The target was a 2Fe-2S ferredoxin from Pseudomonadota.

Target sequence: MTVRLRAHHLLCVLTYVGKGYSAAFIANYDGIAERLRRGEDILIVSGPDDICAPLLGEPEPHCLRESAAERDRLAARDVEQLLGRPIRVGASLSLDAATLASMRAAFSAGLTREACQGCEWAGLCTTVAINTYRDTRV

Starting minibinder sequence: SQENEIKELLKLLGDGKLEEFAKKAIELFKRMGPPRFFELAAKQLDEFSKEERERIKENAQKAAEEMLKKPPTQDTKIVLAVALFIIEYLEANQ

Here is the predicted structure of the unmutated complex.
Amino acid sequence: MTVRLRAHHLLCVLTYVGKGYSAAFIANYDGIAERLRRGEDILIVSGPDDICAPLLGEPEPHCLRESAAERDRLAARDVEQLLGRPIRVGASLSLDAATLASMRAAFSAGLTREACQGCEWAGLCTTVAINTYRDTRV
Amino acid sequence: SQENEIKELLKLLGDGKLEEFAKKAIELFKRMGPPRFFELAAKQLDEFSKEERERIKENAQKAAEEMLKKPPTQDTKIVLAVALFIIEYLEANQ
Repeated sequence: MTVRLRAHHLLCVLTYVGKGYSAAFIANYDGIAERLRRGEDILIVSGPDDICAPLLGEPEPHCLRESAAERDRLAARDVEQLLGRPIRVGASLSLDAATLASMRAAFSAGLTREACQGCEWAGLCTTVAINTYRDTRV
Repeated sequence: SQENEIKELLKLLGDGKLEEFAKKAIELFKRMGPPRFFELAAKQLDEFSKEERERIKENAQKAAEEMLKKPPTQDTKIVLAVALFIIEYLEANQ
């Protein structure tokens, strides 16, 4: 199985601690986090991804907003520079321990956070990073 | 060699030479690029003794604390990222 993620969700998973928009969103995200924790491959997609799925039944899903696409562009650029490999639609990767460590170190240092500007969760993500990723589910 | 350059960087950190460490870390990180830098850092950290790794980890913490006191720039972010990677790697592998 392959987890379908949009680019900025590569950053969001680093700090996921079981909080989100709704109970249904959290239950879905928990399942995805467990799959990633087990080392399941990631396929980079455009637009709504597996994390977004519970939100697509809403009248105006925020995952379809232009701001989410811009966050994808910024995250893809930053993560590509960090990992030295293409982060674009159709790319495949996994979050092994070394990759996760480098992504978290860079995230904590602010090297990969252009996508976080204007995000309603940015403060929580900062708190998780300051607390050394305690209680993260990935 | 690049491996020797990373080894010398880590020795600077183990010796508590935080300013020299920071300057060299920025230089090597930019020249090698992040993936190569982190790969070699992990490899070289495995070669240090347990006592040396303890000193390196303690001084990496001090370096991170120093970078957090400074205005954020690309250079301070690089040093902070390097220090935090070293801490996390050593904690995970001890």

All structures and binding outcomes here came from computational predictions rather than measurements.

## Variant 1: position 85

Mutating F to I at position 85 put the binder behind its parent, the starting design, in the prediction. The phenylalanine, on binder helix 5, had rested against target A101 and S102. With isoleucine, the binder could not be placed reliably, suggesting that a broad ring suited these small residues better than a branched chain.

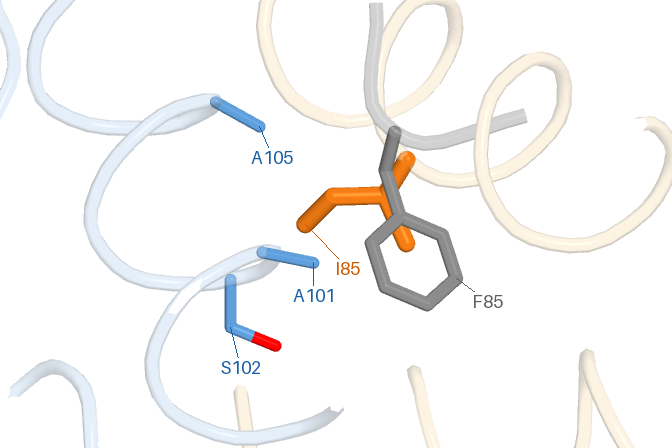
F to I at position 85 is shown with the old side chain gray, the new one orange, and target A101, S102 and A105 blue. These views use one predicted model apiece and draw its polar contacts as dashes; the text follows the consensus of the predictions, so the two can differ.

## Variant 2: position 78

I to L at position 78 also came out behind. This helix 5 residue had only grazed target L111, yet the variant had no dependable binding pose. So faint a contact did not explain the loss.

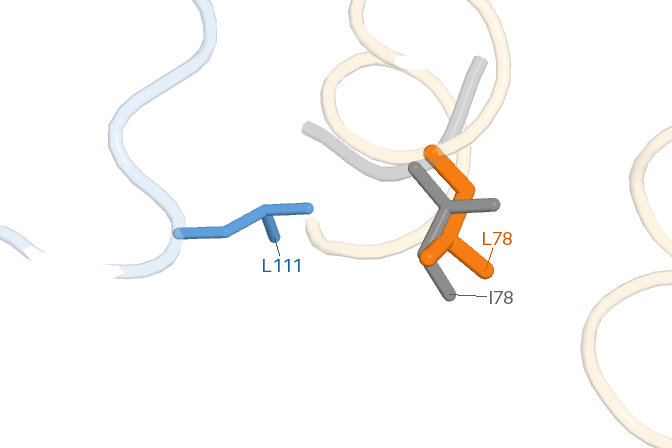
I to L at position 78 appears beside target L111.

## Variant 3: positions 77 and 85

Together, K to L at position 77 and F to S at position 85 fell far behind in the prediction. Binder K77, on helix 5, had lain against target A109, G110 and L111, where a helix gave way to a loop. No convincing complex emerged. Losing the ring at 85 probably hurt, though either mutation could have contributed.

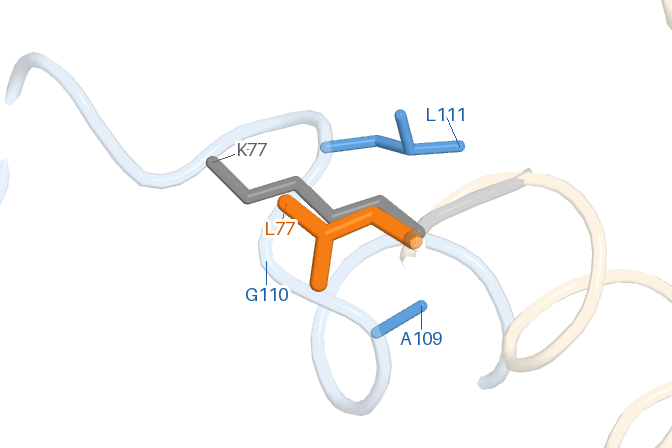
K to L at position 77 is overlaid on the parent's pose near target A109, G110 and L111.

## Variant 4: positions 38 and 85

The prediction placed F to M at position 38, paired with F to A at position 85, behind the parent. Binder F38 on helix 3 and F85 on helix 5 had both met target S102. Without them the binder's placement was uncertain, perhaps because the two rings had formed a shared nonpolar surface.

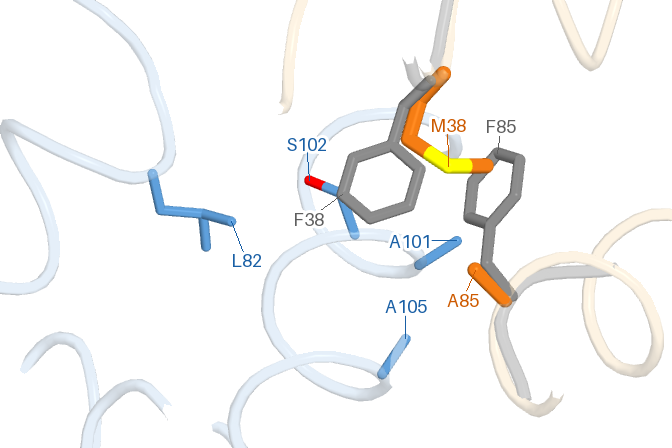
F to M at position 38 and F to A at position 85 are overlaid on the parent's pose near target L82, A101, S102 and A105.

## Variant 5: positions 35 and 77

A variant combining P to M at position 35 with K to I at position 77 came out behind. Binder P35, on helix 3, had sat against target L82 and L83, while binder K77 met target residues 109 to 111. With two patches altered and no trustworthy pose, the cause stayed unclear.

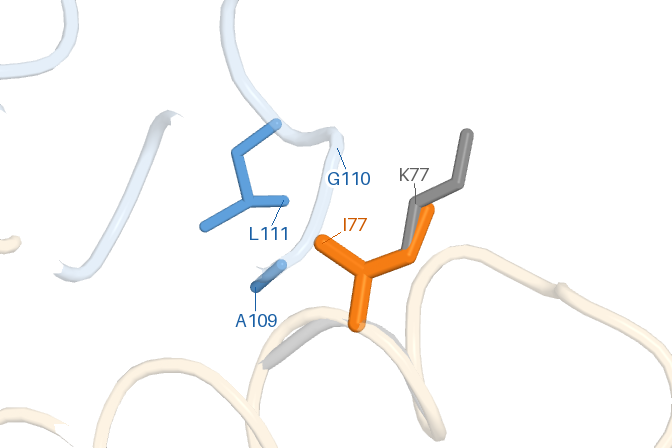
K to I at position 77 is superimposed on the parent's pose beside target A109, G110 and L111.

## Variant 6: position 88

E to L at position 88 came out far ahead in the prediction. The glutamate on helix 5 had contacted only target A101, whereas leucine reached target A101, R104, A105 and Y133. Binder Y89 also gained a contact with target A98.

Glutamate is costly to pull out of water, while leucine can settle against alanine methyl groups, a tyrosine ring and the hydrocarbon stretch of an arginine. Despite that arginine's positive charge, the site apparently preferred a nonpolar partner. This variant became the parent.

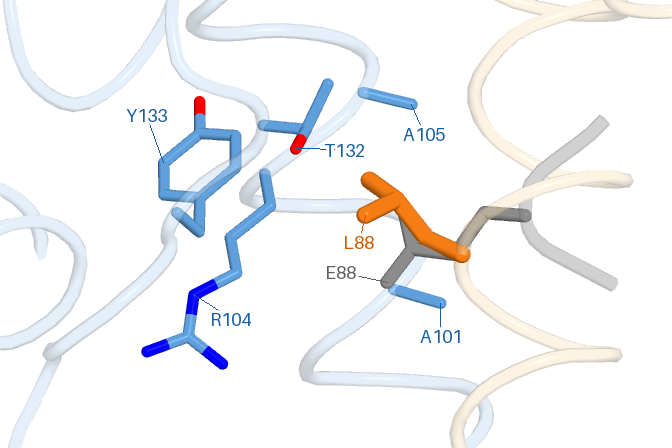
E to L at position 88 appears among target A101, R104, A105, T132 and Y133.

## Variant 7: positions 34 and 38

P to A at position 34 plus F to W at position 38 landed far behind the new parent. Binder P34, on helix 3, had pressed against target L82, which alanine only brushed. Tryptophan kept the phenylalanine's contacts with target L82 and S102. Thinner packing at 34 or extra bulk at 38 could have been responsible.

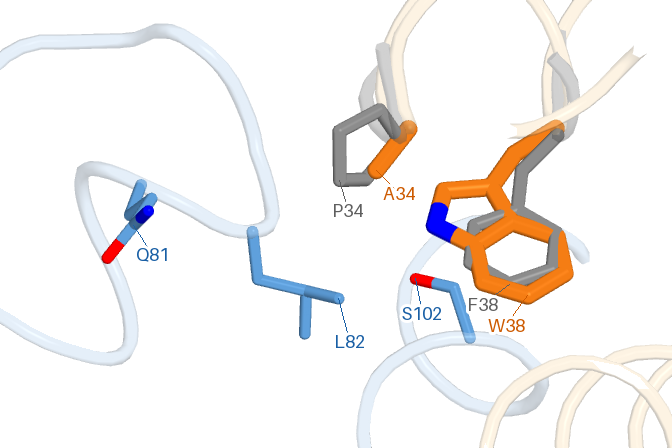
P to A at position 34 and F to W at position 38 are shown with target Q81, L82 and S102.

## Variant 8: position 38

Changing F to K at position 38 left the design far behind in the prediction. The ring had covered target L82 and S102, and the lysine variant found no reliable pose. A flexible, charged side chain was probably a poor partner for the target's leucine.

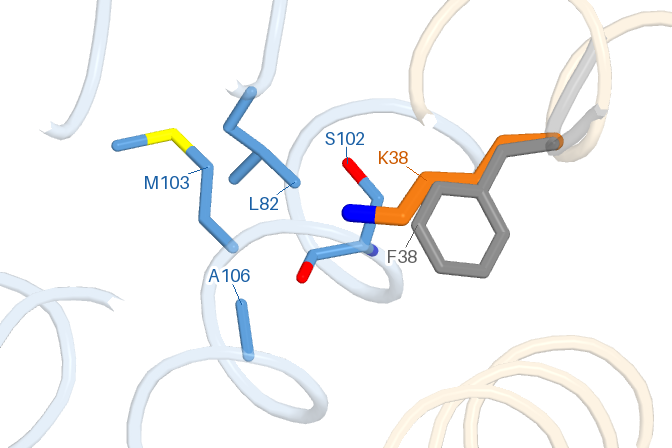
F to K at position 38 is overlaid on the parent's pose near target L82, S102, M103 and A106.

## Variant 9: position 35

With P to L at position 35, the binder came out far behind. Proline had touched target L82, L83 and G84, but leucine retained only L83. A compact residue seemed to fit this end of the target helix better.

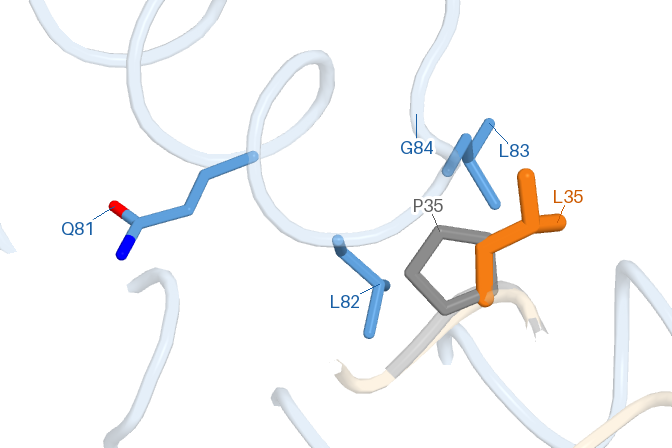
P to L at position 35 appears alongside target Q81, L82, L83 and G84.

## Variant 10: position 85

F to L at position 85 finished far behind the parent. Leucine still met target A101 and S102 but lost the ring's contact with target A98. As with isoleucine, being hydrophobic appeared insufficient without phenylalanine's reach and flat shape.

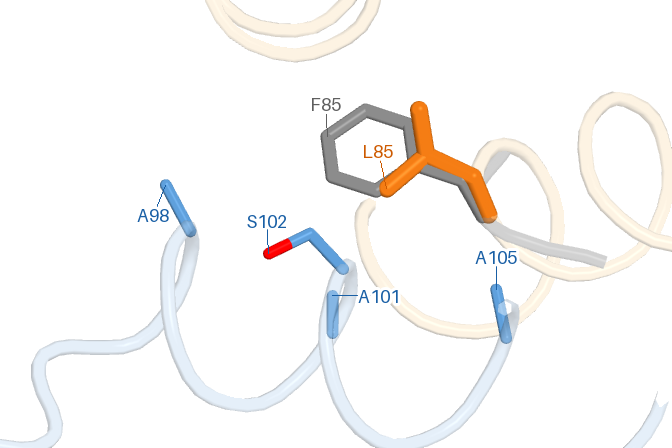
F to L at position 85 is shown against target A98, A101, S102 and A105.

## Variant 11: position 34

The prediction put P to I at position 34 behind. Both residues leaned on target L82, so the contacts offered no explanation. Proline's constrained backbone may have helped shape this part of binder helix 3.

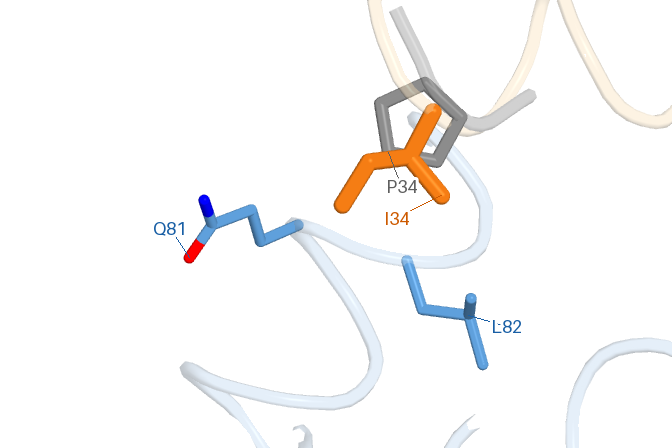
P to I at position 34 appears next to target Q81 and L82.

## Variant 12: positions 80 and 85

Combining L to Q at position 80 with F to R at position 85 sent the design far behind. On helix 5, binder L80 had covered target A109, and binder F85 had spanned target A98, A101 and S102. The variant could not be positioned with confidence, plausibly because this alanine-rich face offered few partners for polar or charged groups.

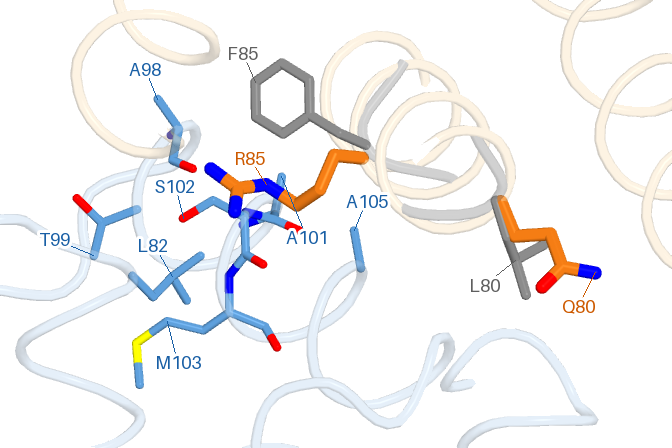
L to Q at position 80 and F to R at position 85 are overlaid on the parent's pose, with target residues including A98, A101, S102 and A105.

## Variant 13: position 81

A to S at position 81 came out behind in the prediction. The helix 5 alanine had lightly touched target A105, A109 and L111, and serine added an equally faint contact with target A106. Its hydroxyl may have been unwelcome in such nonpolar surroundings.

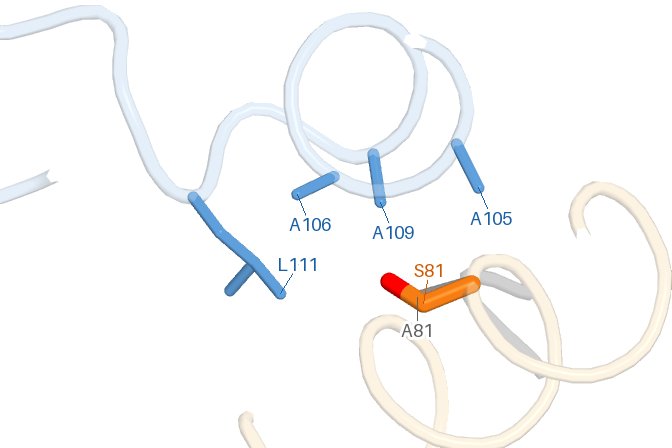
A to S at position 81 appears among target A105, A106, A109 and L111.

## Variant 14: positions 35 and 74

Pairing P to G at position 35 with Q to L at position 74 moved the design ahead in the prediction. Proline's packing against target L82, L83 and G84 gave way to a hydrogen bond between the backbones of binder G35 and target L82. On helix 5, the new leucine skimmed target L111, where glutamine had made no consistent contact.

Glycine has the backbone NH that proline lacks, and its small size may have allowed a closer approach. Neither mutation was tested alone, so the credit belonged to the pair. Both joined L88 in the new parent.

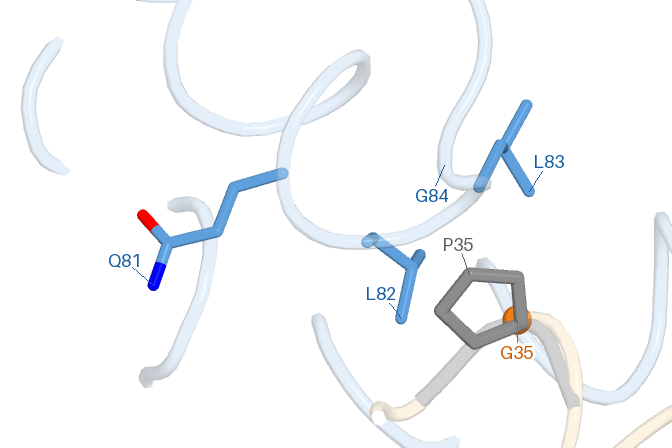
P to G at position 35 is shown with target Q81, L82, L83 and G84.

## Variant 15: positions 38 and 88

F to L at position 38 with L to I at position 88 fell far behind that parent. Binder L38 kept target S102 but lost target L82, while isoleucine retained the partners of binder L88. Elsewhere, binder L84 gained target S108, but binder F85 and Y89 lost target A98 and A97, respectively. The missing ring or isoleucine's different branching may have shifted the fit.

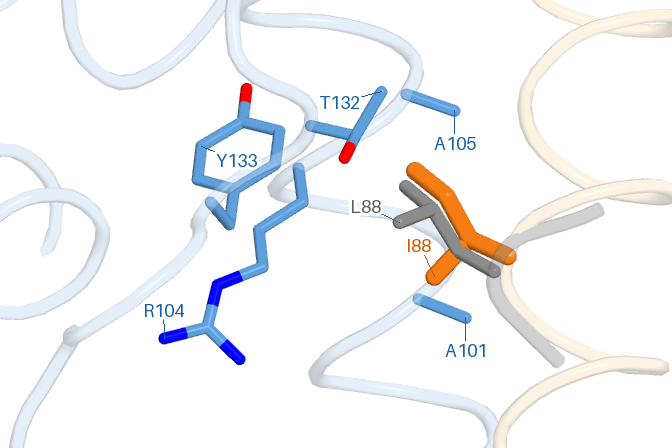
L to I at position 88 appears among target A101, R104, A105, T132 and Y133.

## Variant 16: position 77

In the prediction, K to F at position 77 came out far behind. Lysine had rested on target L111, whereas phenylalanine only grazed target A109 and L111. A flexible chain able to leave its charged tip in water may have suited this edge better than a rigid ring.

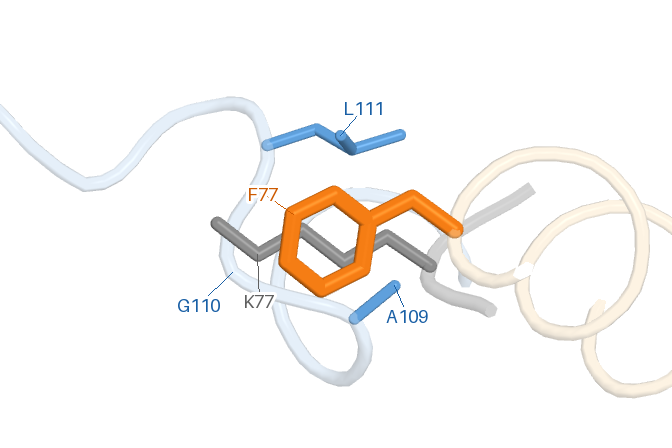
K to F at position 77 is shown beside target A109, G110 and L111.

## Variant 17: position 81

Mutating A to L at position 81 set the binder behind. Leucine turned alanine's light touches on target A105, A106 and L111 into firm contacts, and binder L84 and Y89 gained target S108 and A101, respectively. However, target L82 lost both its hydrogen bond to binder G35 and its contact with binder F38, and binder K77 came off target L111. The added bulk seemed to improve local packing at the expense of the wider interface.

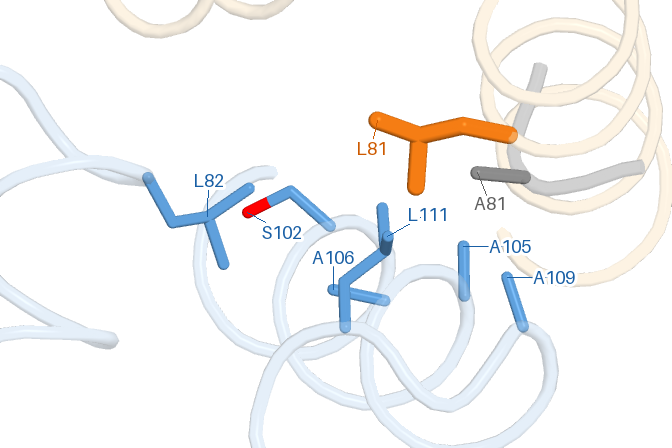
A to L at position 81 appears with target L82, S102, A105, A106, A109 and L111.

## Variant 18: positions 77 and 89

K to V at position 77 and Y to W at position 89 together ended far behind. Valine kept lysine's contact with target L111 and added target A109, while tryptophan, like tyrosine, met target A97 and A98. Binder L88 lost target A101, which may have mattered, as may valine's low helix propensity. The contacts alone did not explain so large a drop.

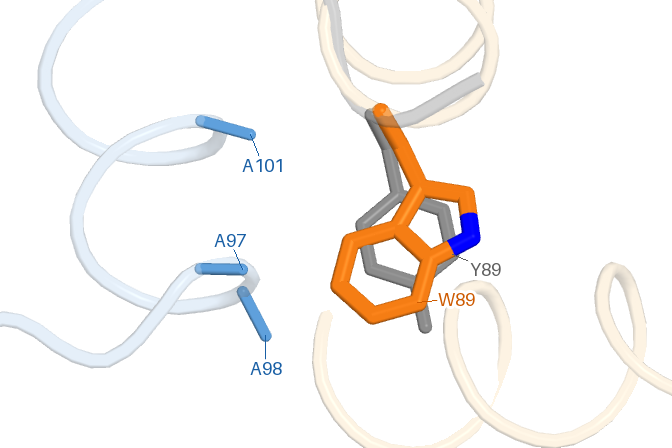
Y to W at position 89 is shown near target A97, A98 and A101.

## Variant 19: positions 81 and 84

The prediction placed A to Y at position 81, combined with L to F at position 84, far behind. Tyrosine replaced alanine's faint contacts with packing against target L82, S102, A105, A106 and L111, plus a hydrogen bond to the backbone of target S102. Phenylalanine extended leucine's reach from target A105 to S108 and A109, and binder Y89 gained target A101.

Yet binder G35, F38 and K77 lost the same interactions as with leucine at 81. The repeated pattern suggested that bulk here wedged other parts of the binder away.

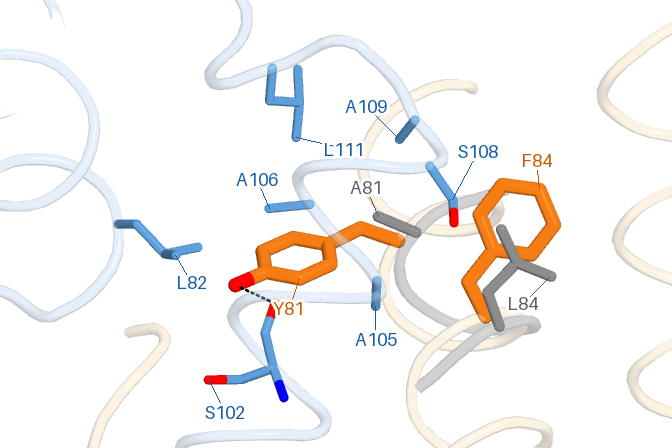
A to Y at position 81 and L to F at position 84 appear with target L82, S102, A105, A106, S108, A109 and L111.

## The final design and what the target wanted

Variant 14 was the best design, carrying E to L at position 88, P to G at position 35 and Q to L at position 74. It came out far ahead of the start in the prediction, with a confidently modelled interface.

Final sequence: SQENEIKELLKLLGDGKLEEFAKKAIELFKRMGPGRFFELAAKQLDEFSKEERERIKENAQKAAEEMLKKPPTLDTKIVLAVALFIILYLEANQ

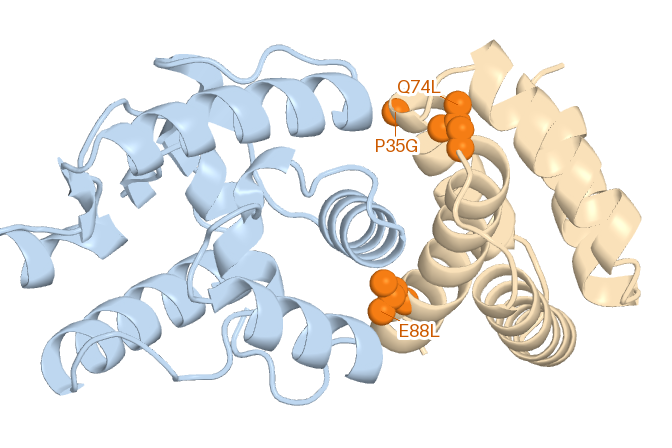
The final complex is shown with the target pale blue, the binder pale orange and the side chains that differ from the start as orange spheres.

The predictions favored a largely nonpolar face on binder helix 5 against the target's alanine-rich helix. Leucine at binder position 88, meeting target A101, R104, A105 and Y133, gave the clearest gain. Phenylalanine was preferred at binder position 85, over target A98, A101 and S102. Binder L80, L84 and Y89 completed this face, although none was mutated alone, and flexible K77 bordered it against target L111.

Around target L82, the predictions favored three residues on binder helix 3: proline at 34, phenylalanine at 38 and a compact residue at 35, where glycine made a backbone hydrogen bond and came out ahead together with binder L74.

They disfavored replacing either phenylalanine, putting polar groups against the nonpolar patch, trading binder K77 for a hydrophobic residue, and enlarging binder A81. Extra contacts at that position did not pay off when the binder gave up existing ones with target L82 and L111.